Researcher: The target is a putative isochorismatase family protein from Euryarchaeota, possibly just one domain of it. Its sequence is MPKRSNLSPKRSALIVVDMQNDFCMKEGALYIKGAEEIFGNTRKAIEEARISKVKVIFTQDWHEEDDPEFDIWPKHCVRDTWGSEIIEVLGLSKEDHKIKKRKYSAFFGTDLDLFLKENGIEDLVICGVMTNICVLHTAGDASMRGYNVFILKDCVKAPSDYEEEYALKHMENVFNAKVIRSDEI

The starting design is a 69-residue minibinder: SEQLVAEFDVILLSNPEFVELLSVYSKGRRNVKDNKDPKVKAEGERIVAETEKVFALVDKIREMLRAAP

The two are predicted to dock like this:
């Protein structure tokens, strides 16, 4: 028997948050310094999820040109642009479910919760970017909806060490998330 | 085996030279998709085609690893 977590593939989903060109590639509008460091681990987690028949869900920031969010942030992840595409290295599959979102949480104004319920999902393994923004807000919403939340700490990236460490501790202590490595699942 | 493929991908994506190739490819893709200048789009198409040859070789290696024990 594996020495990893007791997650059931039937009741588990891997949520890959906003791994898009604008966040992850050097020429992206909101490039996260060091985003490349999580590419390998994230790709491996996705492939292992597929092997184990765990649902893989990708989320995408998907903004209109005039999104009010751009009062705070540079224009990014505008619908139907290179910036909004999921990065090629992750090996997106036709079978992977995609959630387009306009706000930080992947639950806000999307069908994510319905999709999870329809598939009997109770356990959410979350990775992606940014740890302190969309990952954190998605984890918070998941926790408040009663999902068991797992964060892959070697598959998330925030703009700074402080933001990374704070967000991980916050999710662990406040959302009761389990913060683990990708090789522990 | 799938385990070998997963380990290969971790090693490959940890290599700075391969990550630089991804950046070159990504810039080409952006020029194709978002740029309106035909000369910039055409150069992007050339870069994408050249880098895709490397990715095709990488994909063949993955298939060999998948077939191995």
């Amino acid at each position: 028997m594996p020495k990893r977590s007791n997650l059931s593939p039937k009741r588990s989903a891997l949520i890959v948050v906003d791994m898009q060109n604008d966040f992850c590639m050097k020429e992206g509008a909101l490039y996260i310094k060091g985003a490349e460091e999580i590419f390998g681990n994230t790709r491996k987690a996705i492939e292992e999820a597929r092997i184990s028949k765990v649902k893989v869900i990708f989320t995408q920031d998907w903004h209109e040109e005039d999104d009010p969010e751009f009062d705070i942030w540079p224009k990014h992840c505008v619908r139907d642009t290179w910036g909004s595409e999921i990065i090629e290295v992750l090996g997106l599959s036709k079978e992977d479910h995609k959630i387009k979102k306009r706000k930080y949480s992947a639950f806000f104004g999307t069908d994510l919760d319905l999709f999870l319920k329809e598939n009997g999902i109770e356990d959410l393994v979350i990775c992606g970017v940014m740890t302190n923004i969309c990952v954190l807000h998605t984890a918070g919403d998941a926790s408040m909806r009663g999902y068991n939340v797992f964060i892959l700490k070697d598959c998330v990236k925030a703009p700074s060490d402080y933001e990374e460490e704070y967000a991980l501790k916050h999710m662990e202590n406040v959302f009761n998330a389990k913060v683990i490595r990708s090789d522990e699942i | 085996s799938e385990q070998l493929v997963a380990e290969f991908d971790v090693i490959l994506l940890s290599n700075p030279e391969f990550v630089e190739l991804l950046s070159v490819y990504s810039k080409g893709r952006r020029n194709v998709k978002d740029n309106k200048d035909p000369k910039v789009k055409a150069e992007g198409e050339r870069i994408v085609a050249e880098t895709e040859k490397v990715f095709a070789l990488v994909d063949k290696i993955r298939e060999m690893l998948r077939a191995a024990p």

Where does it sit?

Modeller: On target helices bearing Glu36, Phe39, Arg43 and Trp82, and on loops including Met25 to Glu27, Glu85, Glu88 and Val89. All structures and binding outcomes here are computed, with nothing measured.

Researcher: The first swap is p.Arg62Glu. In the binder's third helix, Arg62 lies near the target's like-charged Arg43. Is this expected to enhance or reduce affinity?

Modeller: Neither, so the baseline stays. Glu62 forms a salt bridge with Arg43, and the contacts don't explain why that brings no gain.

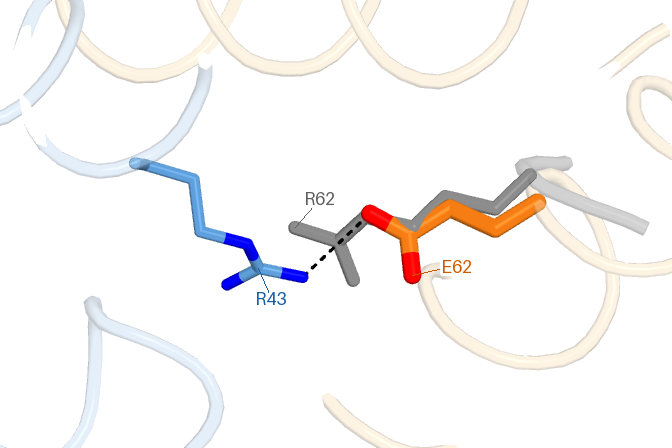
The binder's p.Arg62Glu beside target Arg43, with the old side chain gray, the new one orange and the target blue. Here and below, any dashes link polar atoms that lie close in one sampled model; a bond that most other predictions lack is treated as absent in the text.

Researcher: In the second helix, Arg30 rests on target Trp82 and hydrogen-bonds to the backbone of target Glu27. Can p.Arg30Ile out-bind the baseline?

Modeller: No, it is predicted to fall far short, with no reliable placement on the target. Isoleucine's short, branched side chain cannot donate that hydrogen bond, which may be why.

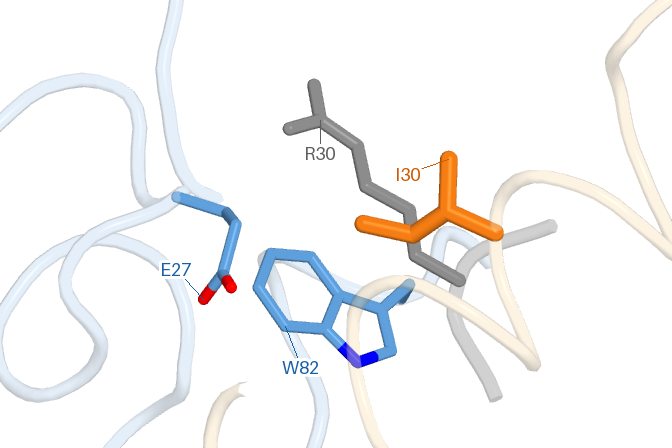
Binder swap p.Arg30Ile with target Glu27 and Trp82.

Researcher: Its neighbour Arg29 makes salt bridges with target Glu85 and Glu88. Does p.Arg29Leu hold on more tightly?

Modeller: Seemingly not; its predicted grip loosens greatly, and the pose is uncertain. Leucine presumably leaves those acids without a partner.

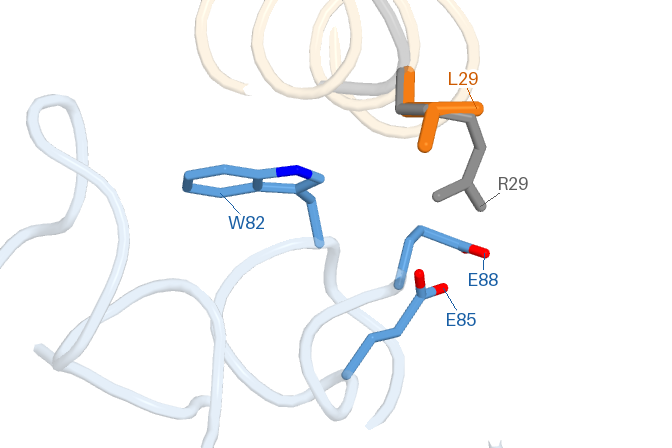
Binder swap p.Arg29Leu near target Trp82, Glu85 and Glu88.

Researcher: And p.Arg29Met, at that same salt-bridging position? Is it expected to enhance or reduce affinity?

Modeller: To reduce it, though less severely, again without a trustworthy pose. Methionine may mimic arginine's flexible stem, but it lacks the charge.

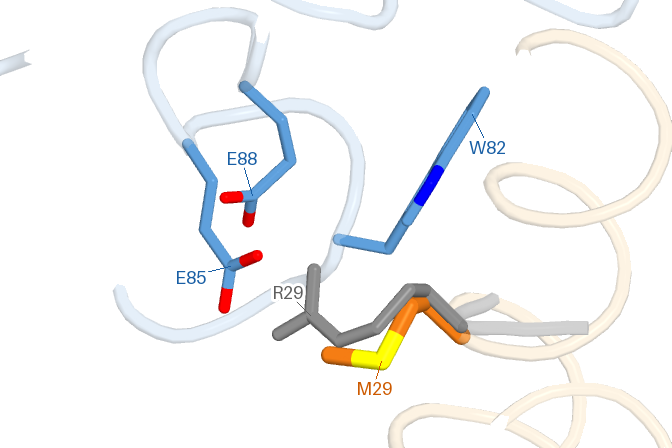
Binder swap p.Arg29Met near target Trp82, Glu85 and Glu88.

Researcher: Back to Arg30, which touches the target's Trp82 and Glu27 backbone. Can p.Arg30Lys out-bind the baseline?

Modeller: Yes, the prediction is that it can, and it becomes the baseline. Lys30 keeps both interactions, and binder Lys27 now nestles against target Glu27. A long hydrogen-bond donor seems to suit this spot, though lysine's advantage is not fully explained.

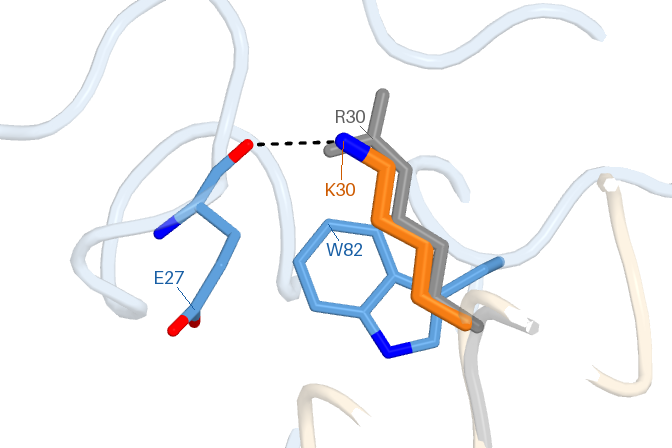
Binder swap p.Arg30Lys with target Glu27 and Trp82.

Researcher: In the first helix, Asp9 lies against target Arg43 in a salt bridge, but also near the like-charged target Glu47. Does p.Asp9Ala hold on more tightly?

Modeller: Seemingly not; the modelled grip is far looser and the placement unreliable. Pairing with Arg43 probably matters more than any repulsion from Glu47.

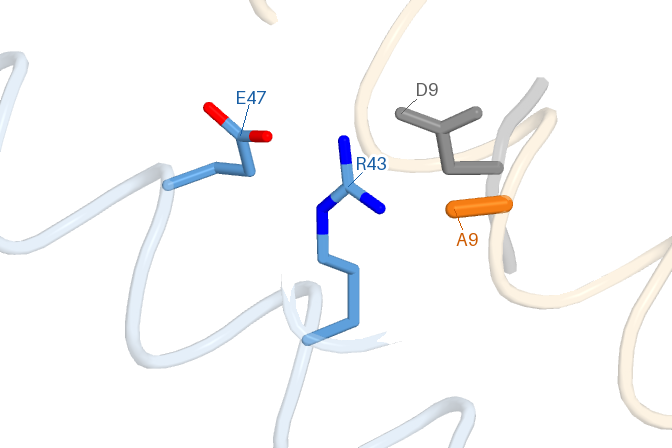
Binder swap p.Asp9Ala near target Arg43 and Glu47.

Researcher: The second helix's Asp34 touches target Thr81 and Trp82 and hydrogen-bonds to the Trp82 backbone. What is p.Asp34Ser expected to do to affinity?

Modeller: Reduce it greatly. Ser34 only grazes Trp82, and binder Lys33 loses its packing against target Glu85. Serine is probably too short to make the backbone bond.

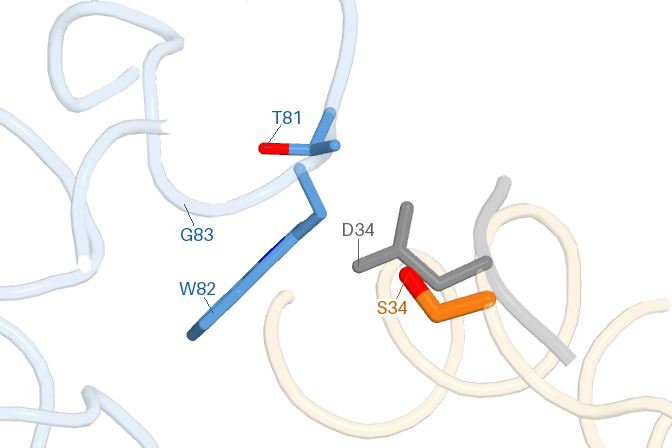
Binder swap p.Asp34Ser beside target Thr81, Trp82 and Gly83.

Researcher: Leu13, in the first helix, covers target Phe39, Gly40, Arg43 and Val89. Can p.Leu13Ile out-bind the baseline?

Modeller: No, it ties in the prediction, so leucine stays. Ile13 misses Phe39 but keeps the rest. Elsewhere, binder Ala6 meets target Glu47, while binder Ser23 loses a hydrogen bond to target Glu27 and binder Lys33 packs less against target Glu85. These shifts may roughly cancel.

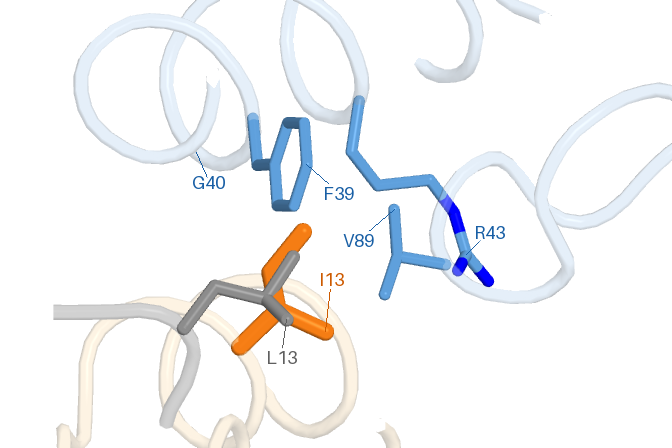
Binder swap p.Leu13Ile against target Phe39, Gly40, Arg43 and Val89.

Researcher: This round is p.Arg29Ile, replacing the partner of target Glu85 and Glu88. Does it hold on more tightly?

Modeller: Seemingly not; its computed grip is much weaker, with no dependable pose. All three uncharged replacements fare worse, suggesting that these acids need a positive partner here.

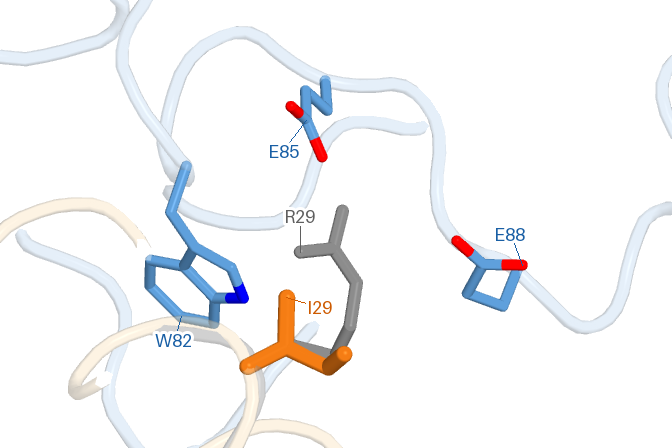
Binder swap p.Arg29Ile near target Trp82, Glu85 and Glu88.

Researcher: What about p.Leu13Met, where leucine covers the target patch around Phe39 and Val89? Is it expected to enhance or reduce affinity?

Modeller: Neither, and the baseline stands. Met13 touches the same residues as leucine. The patch seems to accept various hydrophobic side chains of about this size.

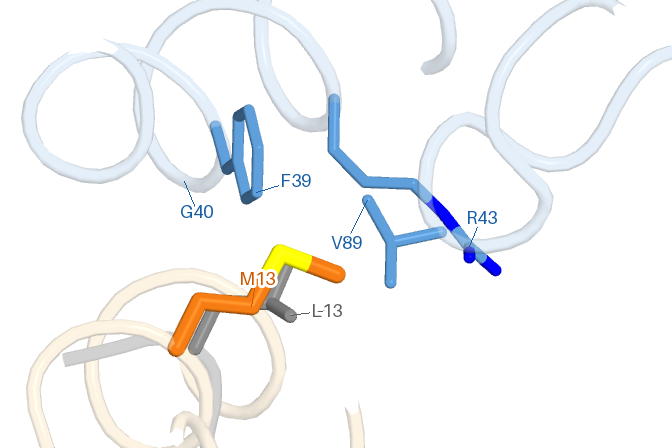
Binder swap p.Leu13Met against target Phe39, Gly40, Arg43 and Val89.

Researcher: Tyr25, in the second helix, leans on target Glu88. Can p.Tyr25Lys out-bind the baseline?

Modeller: Yes, by a large predicted margin, and it is carried forward. Lys25 makes a salt bridge with Glu88, probably a better match for an acid than an aromatic ring is. The first helix also adds contacts, with binder Gln3, Ala6 and Val10 meeting target Ile51, Glu47 and Arg43 respectively. Binder Arg62 no longer sits close to Arg43, though binder Lys33 loses some packing against target Glu85.

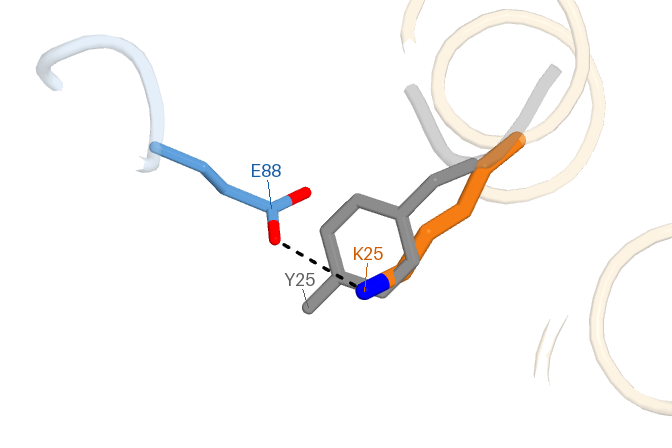
Binder swap p.Tyr25Lys beside target Glu88.

Researcher: Now p.Val19Ala + p.Lys25Tyr, both in the second helix. Val19 touches target Glu36, and Lys25 pairs with target Glu88. Does this variant hold on more tightly?

Modeller: Seemingly not; its predicted grip loosens. Ala19 has no lasting contact, Tyr25 merely rests on Glu88, and the first helix trades its recent contacts for others. The previous round makes the lost salt bridge a likely contributor, but alanine's share cannot be separated.

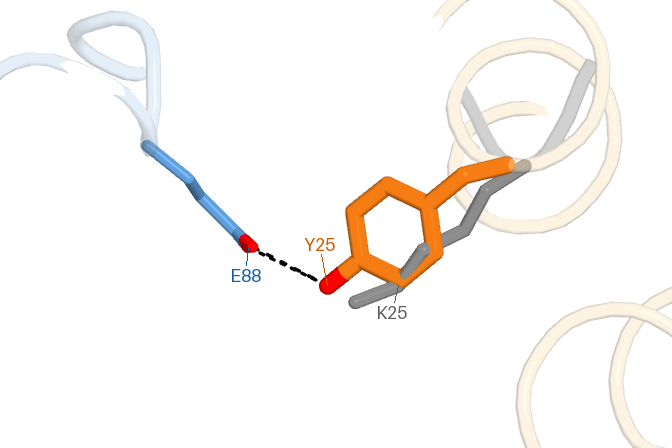
The p.Lys25Tyr swap in the binder, beside target Glu88.

Researcher: In the same helix, Lys33 touches target Thr81 and Trp82 and forms a salt bridge with target Glu85. Is p.Lys33Ala expected to enhance or reduce affinity?

Modeller: To reduce it. Ala33 only brushes Trp82. Binder Asp9 gains contact with target Val89, but binder Lys30 and Asp34 lose their hydrogen bonds to the target backbone, and Asp34 leaves Thr81. Lys33 may therefore steady its neighbours as well as supplying charge.

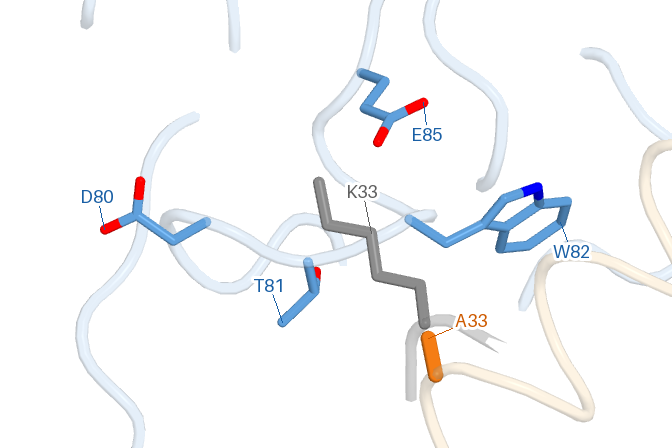
Binder swap p.Lys33Ala near target Asp80, Thr81, Trp82 and Glu85.

Researcher: Then p.Val19Ile + p.Ser23Asn, also in the second helix. Val19 rests on target Glu36, while Ser23 skims target Met25 and Lys26. Can this pair out-bind the baseline?

Modeller: Yes, it is predicted to, and both swaps join the baseline. Ile19 keeps Glu36 and reaches target Phe39. Asn23 settles against Met25 and Lys26 and hydrogen-bonds to the Lys26 backbone. The larger side chains plausibly fill spare room, but neither can be credited alone.

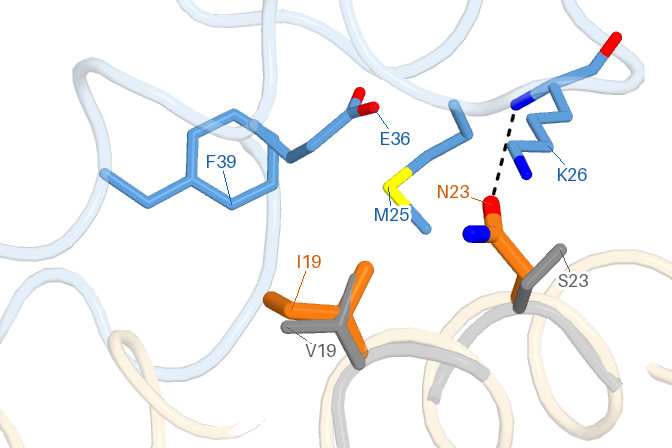
Binder swaps p.Val19Ile + p.Ser23Asn with target Met25, Lys26, Glu36 and Phe39.

Researcher: Consider p.Leu22Ala + p.Asp34Glu in that helix. Leu22 contacts target Met25 and Glu88, and Asp34 holds target Thr81 and Trp82. Does this variant grip more tightly?

Modeller: Seemingly not; its modelled grip stays similar, so neither swap is kept. Ala22 makes only glancing contact with target Met25 and Val89, while Glu34 preserves aspartate's contacts, backbone bond included. Binder Lys33 gains a hydrogen bond to the backbone of target Asp80, and the first helix's contacts shift, placing Asp9 near target Glu47. Both swaps may be harmless, or their effects may offset.

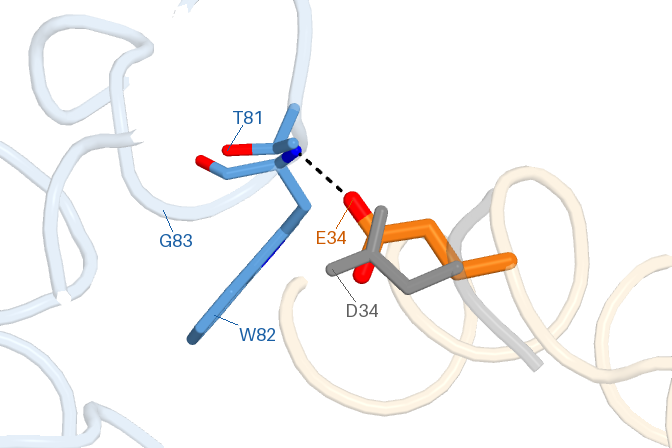
The p.Asp34Glu swap in the binder, beside target Thr81, Trp82 and Gly83.

Researcher: Which design comes out best overall?

Modeller: The one carrying p.Val19Ile + p.Ser23Asn + p.Tyr25Lys + p.Arg30Lys. It is predicted to bind far better than the start, with a confidently modelled interface. Its sequence is SEQLVAEFDVILLSNPEFIELLNVKSKGRKNVKDNKDPKVKAEGERIVAETEKVFALVDKIREMLRAAP

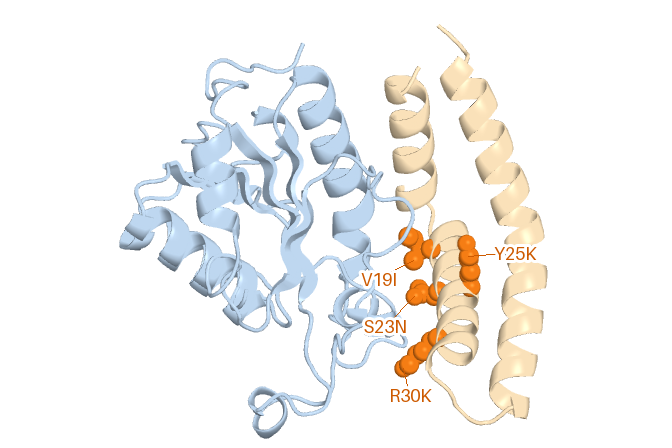
The final complex, with the target pale blue, the binder pale orange and the side chains changed from the start as orange spheres.

Researcher: So what does this target want from a binder?

Modeller: The predictions favor positive charge along the second helix, with Lys25 facing target Glu88, and Arg29 and Lys33 facing target Glu85. Around target Trp82 they favor side chains long enough to hydrogen-bond to the target backbone: Lys30 to Glu27, and an acid at binder position 34 to Trp82 itself.

On the first helix they favor Asp9 against target Arg43, and leucine, isoleucine or methionine at position 13. Binder Ile19 and Asn23 are favored as a pair, reaching target Phe39 and the Lys26 backbone.

They disfavor hydrophobic replacements at binder positions 29 and 30, tyrosine at 25, and trimming Asp9, Lys33 or Asp34 to small side chains. An extra salt bridge is no guarantee either, since the one from position 62 brings no predicted gain.